# Side-chain recognition between a nanobody and HypA

The target was the bacterial hydrogenase maturation factor HypA.

Target sequence: MHEMGIAQQLVTIALDAIPDDIENPRVEKMNLRIGKLAAVVAHSLSFCLEVITRNTPLEGAELIIDEVPVCLHCESCNHEWQTDTPAFGCPACKNGQVTMISGREIEISSIELADDQTIEK

Starting nanobody, numbered sequentially along the chain rather than by an antibody scheme: EVQLVESGGGVVQPGGSLRLSCAASGFTFSSYPMYWYRQAAGIERELIASIDNNGRINYVDSVKGRFTISRDNSENTMYLQMNSLRAEDTGLYYCATWNSSKKRHDIVWGQGTLVTVSS

Predicted complex (target, then binder):
């Protein structure tokens, strides 16, 4: 499942965000940015993350997903616009090659540590 | 206010080289991991290289052996040396780090620098 490879990468980055000087860290939340047209099923990704994070500081963290809209760019006239659907043509010039500049993100935006991390020591 | 500014992008022929820089300010640079991401048109932004605050380096397979990440803590700057460039390396290159304010650690992006590999 290609979501497993994605999940492994996200976990690696999230663990890097944890300060080295926290003893027995616990992450409460993981905030992700997932593009509307990302080649990933959010439910499948959540399951993979639950499995991979066992016995790590990320275990049990709440997964919060921010859906990123599709943003397109016209190579002919440099017009940029947002859409909620994959159907498109350049609305300004009707012609030209159109490229996607957002809408396929699969990335972590933040983590939040548990409130009582300093008390654990 | 964490700020990251990429530079060094440009147009280069296949097989050529470029060196990207990421100038950082507003935080203790030496204490944070740093990342390079790239985004080609029509695909998701992907992590390509990382260097942590202890100097541990990781690369994705597609750039391993061709790209070299480094950091200069005295100049608050991270670098990406890109050799043997290919058309598939064309895209916006972003640097990123963590902004740790309070209990929340947010990823911070630069504006990106464009690399175009074409003849």
């Amino acid at each position: 499942m290609h979501e497993m490879g994605i999940a492994q990468q996200l976990v690696t980055i999230a663990l890097d965000a944890i300060p080295d000087d926290i003893e027995n860290p616990r992450v409460e939340k993981m905030n992700l940015r997932i593009g509307k047209l990302a080649a990933v099923v959010a439910h499948s990704l959540s399951f993979c993350l639950e499995v991979i994070t066992r016995n790590t500081p990320l275990e049990g963290a709440e997964l919060i997903i921010d859906e990123v809209p599709v943003c397109l760019h016209c190579e002919s006239c440099n017009h940029e616009w947002q859409t909620d659907t994959p159907a498109f043509g350049c609305p300004a010039c009707k012609n030209g090659q159109v490229t996607m500049i957002s809408g396929r993100e699969i990335e972590i935006s933040s983590i939040e540590l548990a409130d009582d991390q300093t008390i654990e020591k | 206010e964490v700020q990251l500014v990429e530079s060094g992008g440009g147009v280069v022929q296949p097989g050529g080289s470029l060196r990207l820089s990421c100038a950082a300010s507003g935080f203790t640079f030496s204490s944070y991991p740093m990342y390079w991401y790239r985004q080609a048109a029509g695909i998701e932004r992907e992590l390509i290289a990382s260097i942590d605050n202890n100097g541990r380096i990781n690369y994705v397979d597609s750039v391993k052996g061709r790209f070299t990440i480094s950091r200069d803590n005295s100049e608050n700057t991270m670098y990406l040396q890109m050799n043997s460039l290919r058309a598939e390396d064309t895209g916006l290159y972003y640097c990123a780090t963590w902004n740790s304010s309070k209990k929340r650690h947010d990823i911070v992006w630069g504006q990106g620098t464009l690399v175009t590999v074409s003849s």

All structures and effects described here came from computational prediction, not measurement, and real binding may differ.

## CDR3 and the neighboring loops

The first mutant combined W98N, D106N and I107W in the binder's CDR3. Trp98 had rested against the target's helical Ile13 and Ala17 and its strand residues Ile108 and Ser110. Asp106 had only grazed the strand, while Ile107 had packed against target Ser109 and paired with its backbone. The substitutions were predicted to weaken binding greatly, and no reliable bound arrangement emerged. Losing the large ring between helix and strand was a plausible cause, though it was not isolated here.

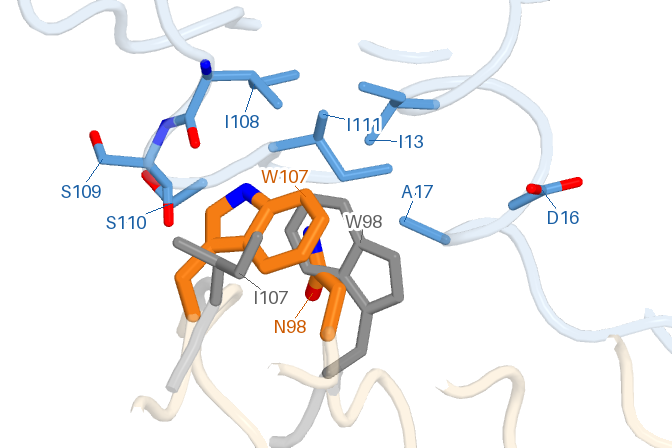
W98N and I107W are overlaid on the earlier pose near target Ile13, Ala17 and Ser109, with old side chains gray, new ones orange and target residues blue. Only one of the repeated predictions is pictured each time, with dashes for its possible hydrogen bonds; the text follows the consensus of the predictions, so the two can differ.

The next mutant, also made from the start, carried N54R, K103E and R104Y. Binder Asn54 had brushed target Asp20, Lys103 had formed a salt bridge with Asp115, and Arg104 had formed one with Glu112 while hydrogen-bonding to Ser110. Predicted binding was far weaker, and the nanobody's placement became uncertain. Removing positive charges from beside an acidic surface, and adding a negative one, may have contributed.

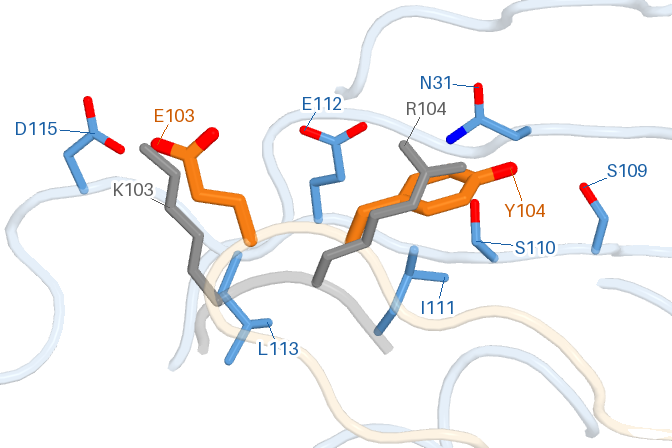
K103E and R104Y are overlaid on the earlier pose beside target Ser110, Glu112 and Asp115.

W98L alone replaced the binder tryptophan that spanned target Ile13 and Ile108. It was predicted to weaken binding severely and gave no dependable complex. Leucine kept the site hydrophobic but probably could not cover the surface reached by the broad indole ring.

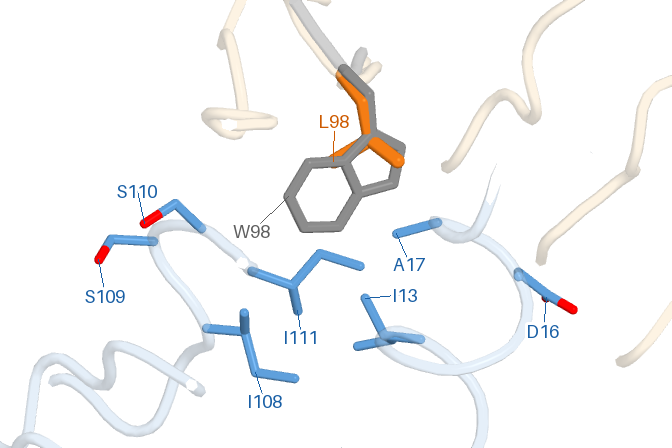
W98L is shown among target Ile13, Ala17, Ile108 and Ser110.

R104N shortened and neutralized the binder side chain that had engaged target Ser110 and Glu112. Much weaker binding was predicted, with the docking unresolved. Asparagine could still form hydrogen bonds, but presumably lacked the reach to serve both partners.

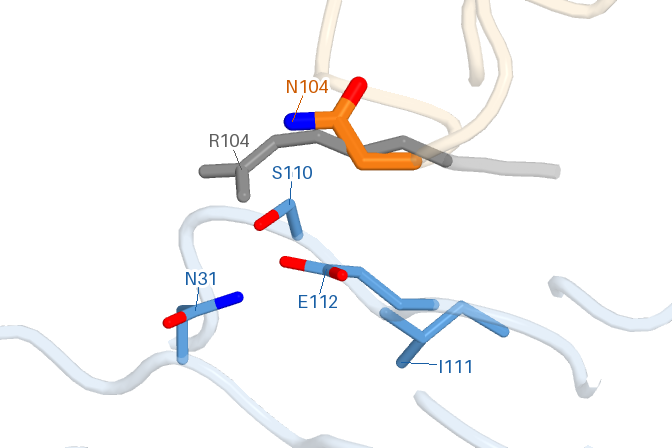
R104N appears beside target Ser110 and Glu112.

R104E reversed the charge of the same binder residue opposite target Glu112. This was predicted to weaken binding, although less than asparagine had. No trustworthy contacts were available to explain that order, which suggested that charge was not the only property at work.

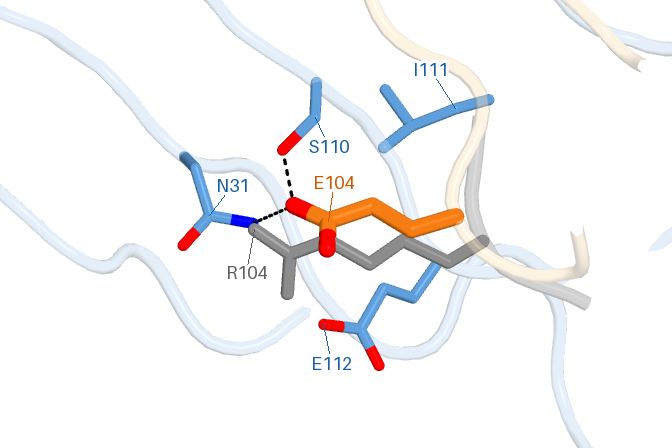
R104E is shown with target Asn31, Ser110 and Glu112.

Another mutant joined P33L and N53E to R104L. Binder Pro33 in CDR1 had lain against target Asp16, Asn53 in CDR2 had lightly touched Asp20, and Arg104 had paired with Glu112. The set was predicted to weaken binding sharply, leaving no clear binding mode. Leucine could not replace the arginine's polar bonds, and glutamate may have repelled Asp20, but these effects could not be separated.

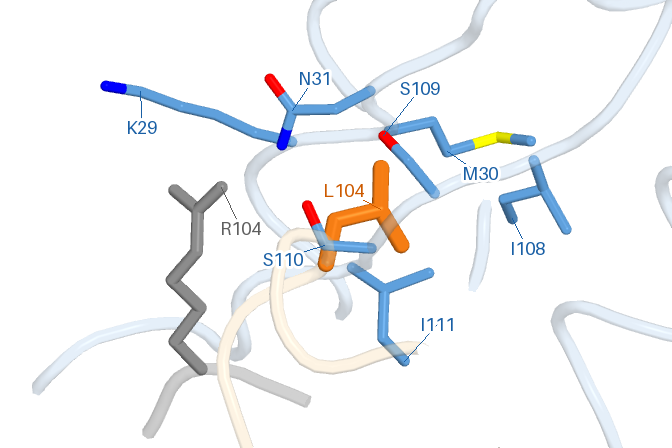
R104L is superimposed on the earlier pose near target Asn31, Ser110 and Ile111.

W98Y placed a different aromatic residue where the binder's indole had met target Ile13, Ala17 and Ile108. The prediction was for weaker binding, a milder loss than with leucine. Although the geometry remained uncertain, this hinted that a flat ring could partly stand in for tryptophan.

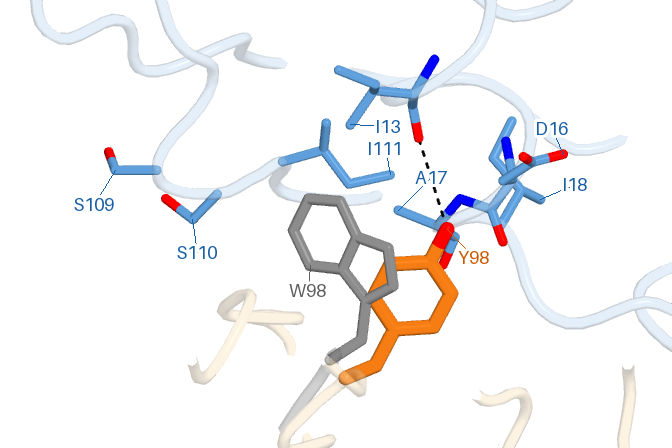
W98Y is drawn with target Ile13, Ala17 and Ser110.

P33N, N53K and R104H together altered the binder residues facing target Asp16, Asp20 and Glu112, respectively. They were predicted to weaken binding, and the complex was again poorly defined. Histidine, shorter than arginine and usually neutral, may have been a poor partner for Glu112, though its share of the loss was unknown.

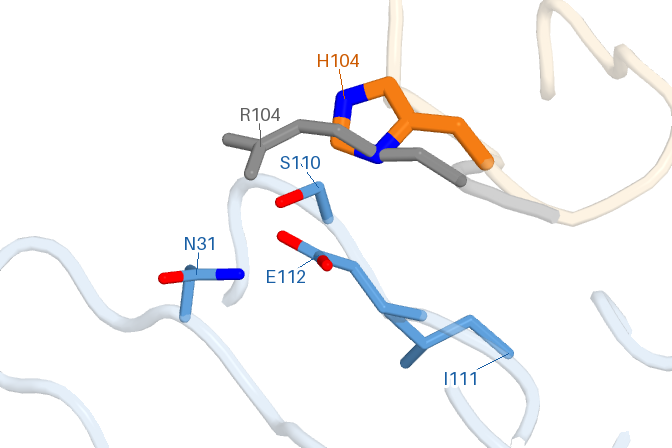
R104H is shown near target Ser110 and Glu112.

## Facing the target's helix and loops

Y35G removed the binder's CDR1 side chain that had hydrogen-bonded to target Asp16. Binding was predicted to weaken greatly, and the nanobody could not be placed reliably. The loss of that bond to the helix, perhaps with added backbone flexibility from glycine, offered a likely explanation.

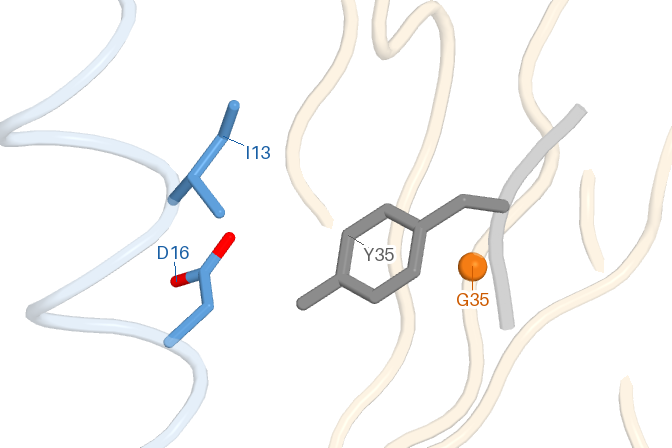
Y35G appears opposite target Ile13 and Asp16.

P33G, K103P and R104H changed binder residues that had contacted target Asp16, Asp115 and Glu112; Lys103 had also paired with the backbone of target Leu113. Far weaker binding was predicted, without a settled orientation. Proline, lacking an amide hydrogen, might have disturbed the backbone pairing, but the other substitutions could also have mattered. The starting design remained the running best.

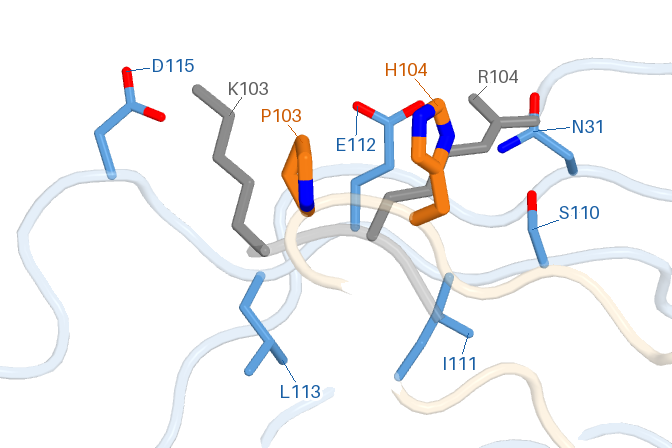
K103P and R104H are laid onto the earlier pose beside target Glu112, Leu113 and Asp115.

S100Y enlarged a CDR3 serine that had made no persistent contact with the target. The substitution was predicted to strengthen binding, and this mutant became the running best. Tyr100 lay against target Ala17 and Pro19 and hydrogen-bonded to the backbone of Asp16. Binder Tyr35 and Trp98 also gained packing against Asp16, as did binder Arg104 against Ser110. Tyrosine seemed to suit the end of the helix, offering a ring to its nonpolar side chains and a hydroxyl to its backbone.

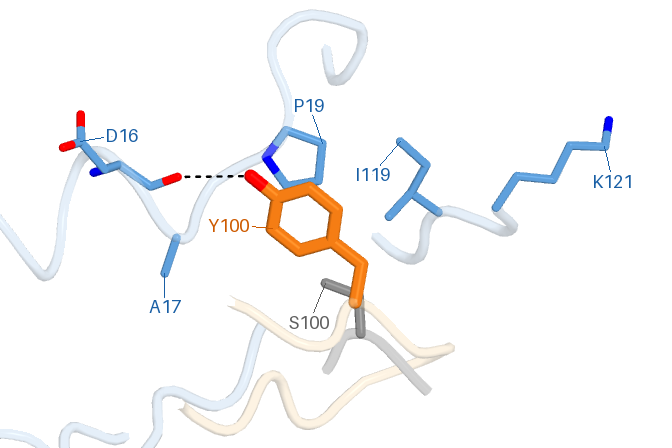
S100Y is shown with target Asp16, Ala17 and Pro19.

N53K, K103N and I107L were then added to the Tyr100 design. In it, binder Asn53 had hydrogen-bonded to target Asp20, Lys103 had touched Glu112 and formed a salt bridge with Asp115, and Ile107 had rested on Ser109. Together they were predicted to strengthen binding, and all three entered the running best. Lys53 formed a salt bridge with Asp20, Asn103 hydrogen-bonded to Asp115, and the backbone bonds to target Leu113 and Ser109 survived. The new ion pair may have outweighed the lost one, but no single substitution could be credited.

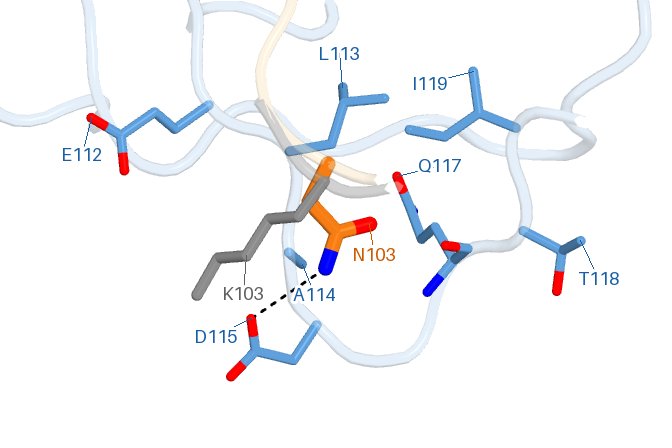
K103N is drawn beside target Glu112, Leu113 and Asp115.

## The strand edge and its flanks

H105Q replaced a binder histidine that had nestled against target Pro19, Ile111 and Leu113 and hydrogen-bonded to the backbones of Ala17 and Ile111. Predicted binding was essentially unchanged, so the running best kept histidine. Glutamine preserved both bonds and packed against Ala17 and Ile111 instead. Gains and losses elsewhere in the interface apparently balanced.

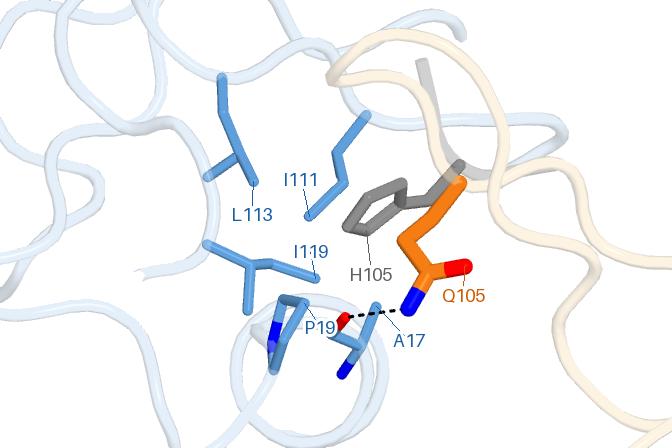
H105Q appears among target Ala17, Pro19, Ile111 and Leu113.

The following mutant carried Y35M, S101G and R104H. Binder Tyr35 had contacted target Ile13 and Asp16, Ser101 had lacked a steady partner, and Arg104 had held Ser110 and Glu112. This combination was predicted to weaken binding. Met35 made no lasting contact, and His104 hydrogen-bonded to Glu112 without a salt bridge. Binder Tyr100 also lost its bond to Asp16, and framework contacts with the target's Gln9 and the target's own Arg104 loosened. The cost probably came from position 35, position 104 or both.

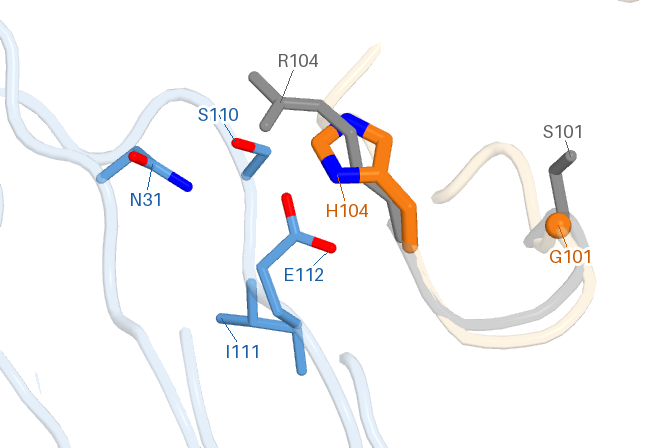
R104H and S101G are shown with target Ser110 and Glu112.

Y35G was then made in the running best, where the binder tyrosine had packed against target Ile13 and Asp16 as well as bonding to the latter. Once more it was predicted to weaken binding severely, with no credible docking. The substitutions acquired in the meantime evidently could not compensate for this side chain.

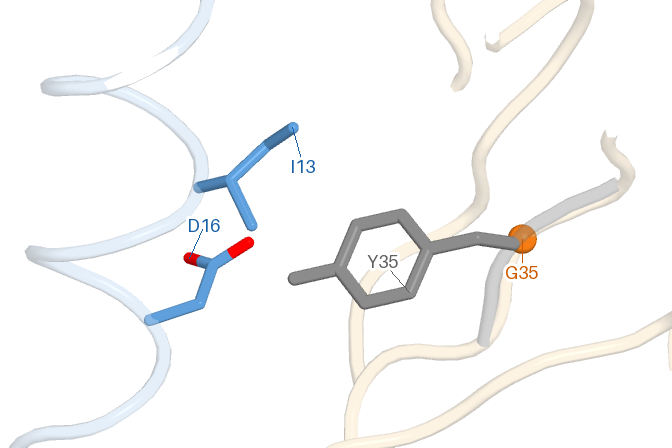
Y35G is overlaid on the earlier pose near target Ile13 and Asp16.

N103Y put a ring in place of the binder amide that had hydrogen-bonded to target Asp115. Weaker binding was predicted, and asparagine stayed. Tyr103 retained the backbone bond to target Leu113 and reached Thr118, but gave up the bond to Asp115. That acidic loop residue seemed better served by a compact polar partner.

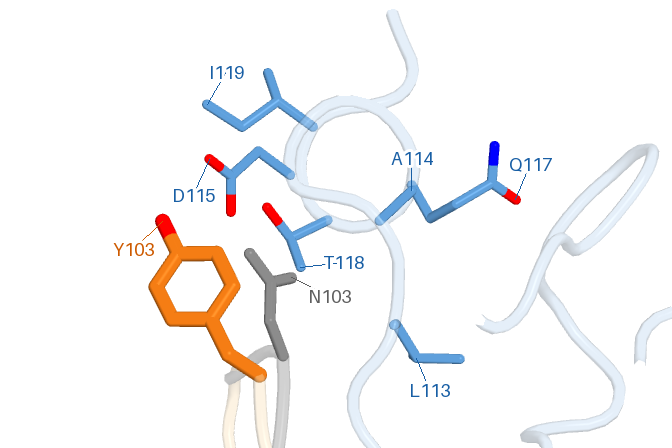
N103Y is drawn with target Leu113, Asp115 and Thr118.

K53R exchanged the binder lysine that had paired with target Asp20 for another basic residue. It left predicted binding about the same and was not carried forward. Arginine kept the salt bridge and added packing against Asp20, which suggested that the shape of the positive group mattered little.

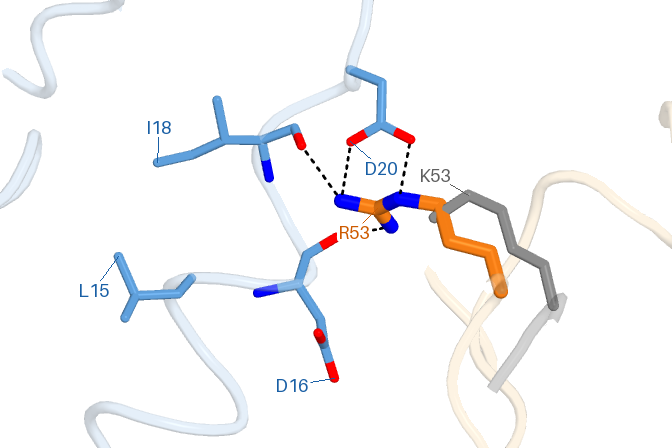
K53R appears near target Asp16 and Asp20.

H105A cut the binder side chain lying against target Pro19, Ile111 and Leu113 down to a methyl group. It was predicted to strengthen binding greatly, and the mutant became the running best. Ala105 kept only the backbone bond to Ile111. However, binder Tyr100 now hydrogen-bonded to the backbone of target Ala17, formerly the histidine's partner, and reached Ile119, while binder Lys53 packed against Asp20. Some contacts of Tyr35 and Trp98 with the target helix were lost. Alanine may have relieved crowding and let Tyr100 settle, which would also explain why glutamine, still bonded to Ala17, had brought no gain.

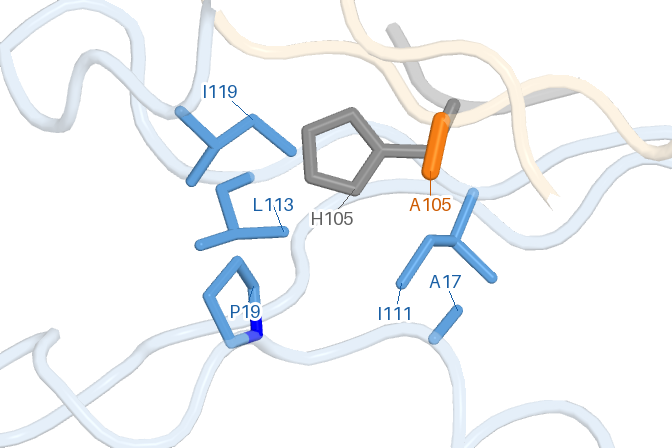
H105A is shown among target Ala17, Pro19, Ile111 and Ile119.

W98A, made in the Ala105 design, removed the binder ring that had covered target Ile13, Ala17 and Ile108. A large weakening of binding was predicted. Ala98 scarcely reached Ala17, and binder Tyr35 lost its hydrogen bond to Asp16. Binder Leu107 gained contact with Ile13 but apparently could not fill the gap, consistent with a need for a large ring at position 98.

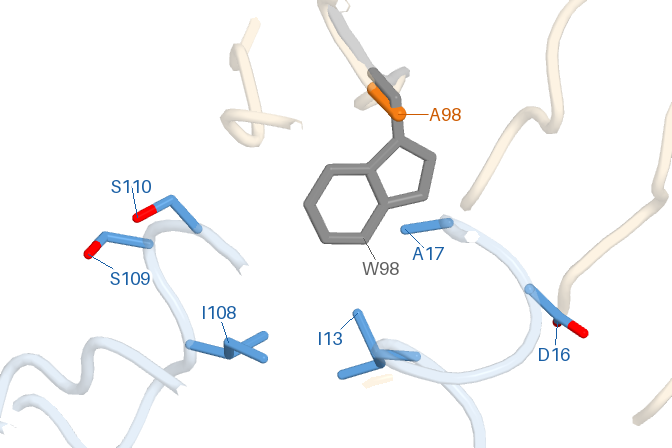
W98A is drawn with target Ile13, Asp16, Ala17 and Ile108.

## The interface as a whole

The best design overall carried N53K, S100Y, K103N, H105A and I107L. It was predicted to bind far more strongly than the start, through a confidently modelled interface.

Final sequence: EVQLVESGGGVVQPGGSLRLSCAASGFTFSSYPMYWYRQAAGIERELIASIDKNGRINYVDSVKGRFTISRDNSENTMYLQMNSLRAEDTGLYYCATWNYSKNRADLVWGQGTLVTVSS

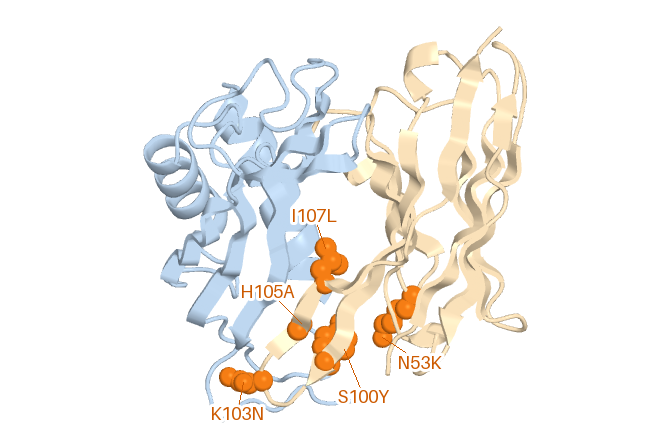
The final complex is shown with the target pale blue, the binder pale orange and the side chains that differ from the start as orange spheres.

The predictions favored a binder whose CDR3 ran along the target's strand, with positions 103, 105 and 107 pairing backbone to backbone with target Leu113, Ile111 and Ser109. Against the helix they favored aromatic binder residues: tryptophan at 98 to span helix and strand, tyrosine at 35 to bond with Asp16, and tyrosine at 100 to cover Ala17 and Pro19. Nearby, at 105, alanine fared better than histidine or glutamine, despite touching less of the target itself.

For the target's acidic residues, the predictions favored binder arginine at 104 opposite Glu112. They also supported lysine or arginine at 53 opposite Asp20 and asparagine at 103 opposite Asp115, although the gain at these positions was seen only jointly and together with Leu107. In the binder framework, Arg45 paired with target Glu107 and Leu47 lay against Gln9 and Ile13, but neither was varied. The predictions disfavored shrinking binder Trp98, stripping away the Tyr35 side chain, replacing Arg104, putting tyrosine at 103 and crowding position 105.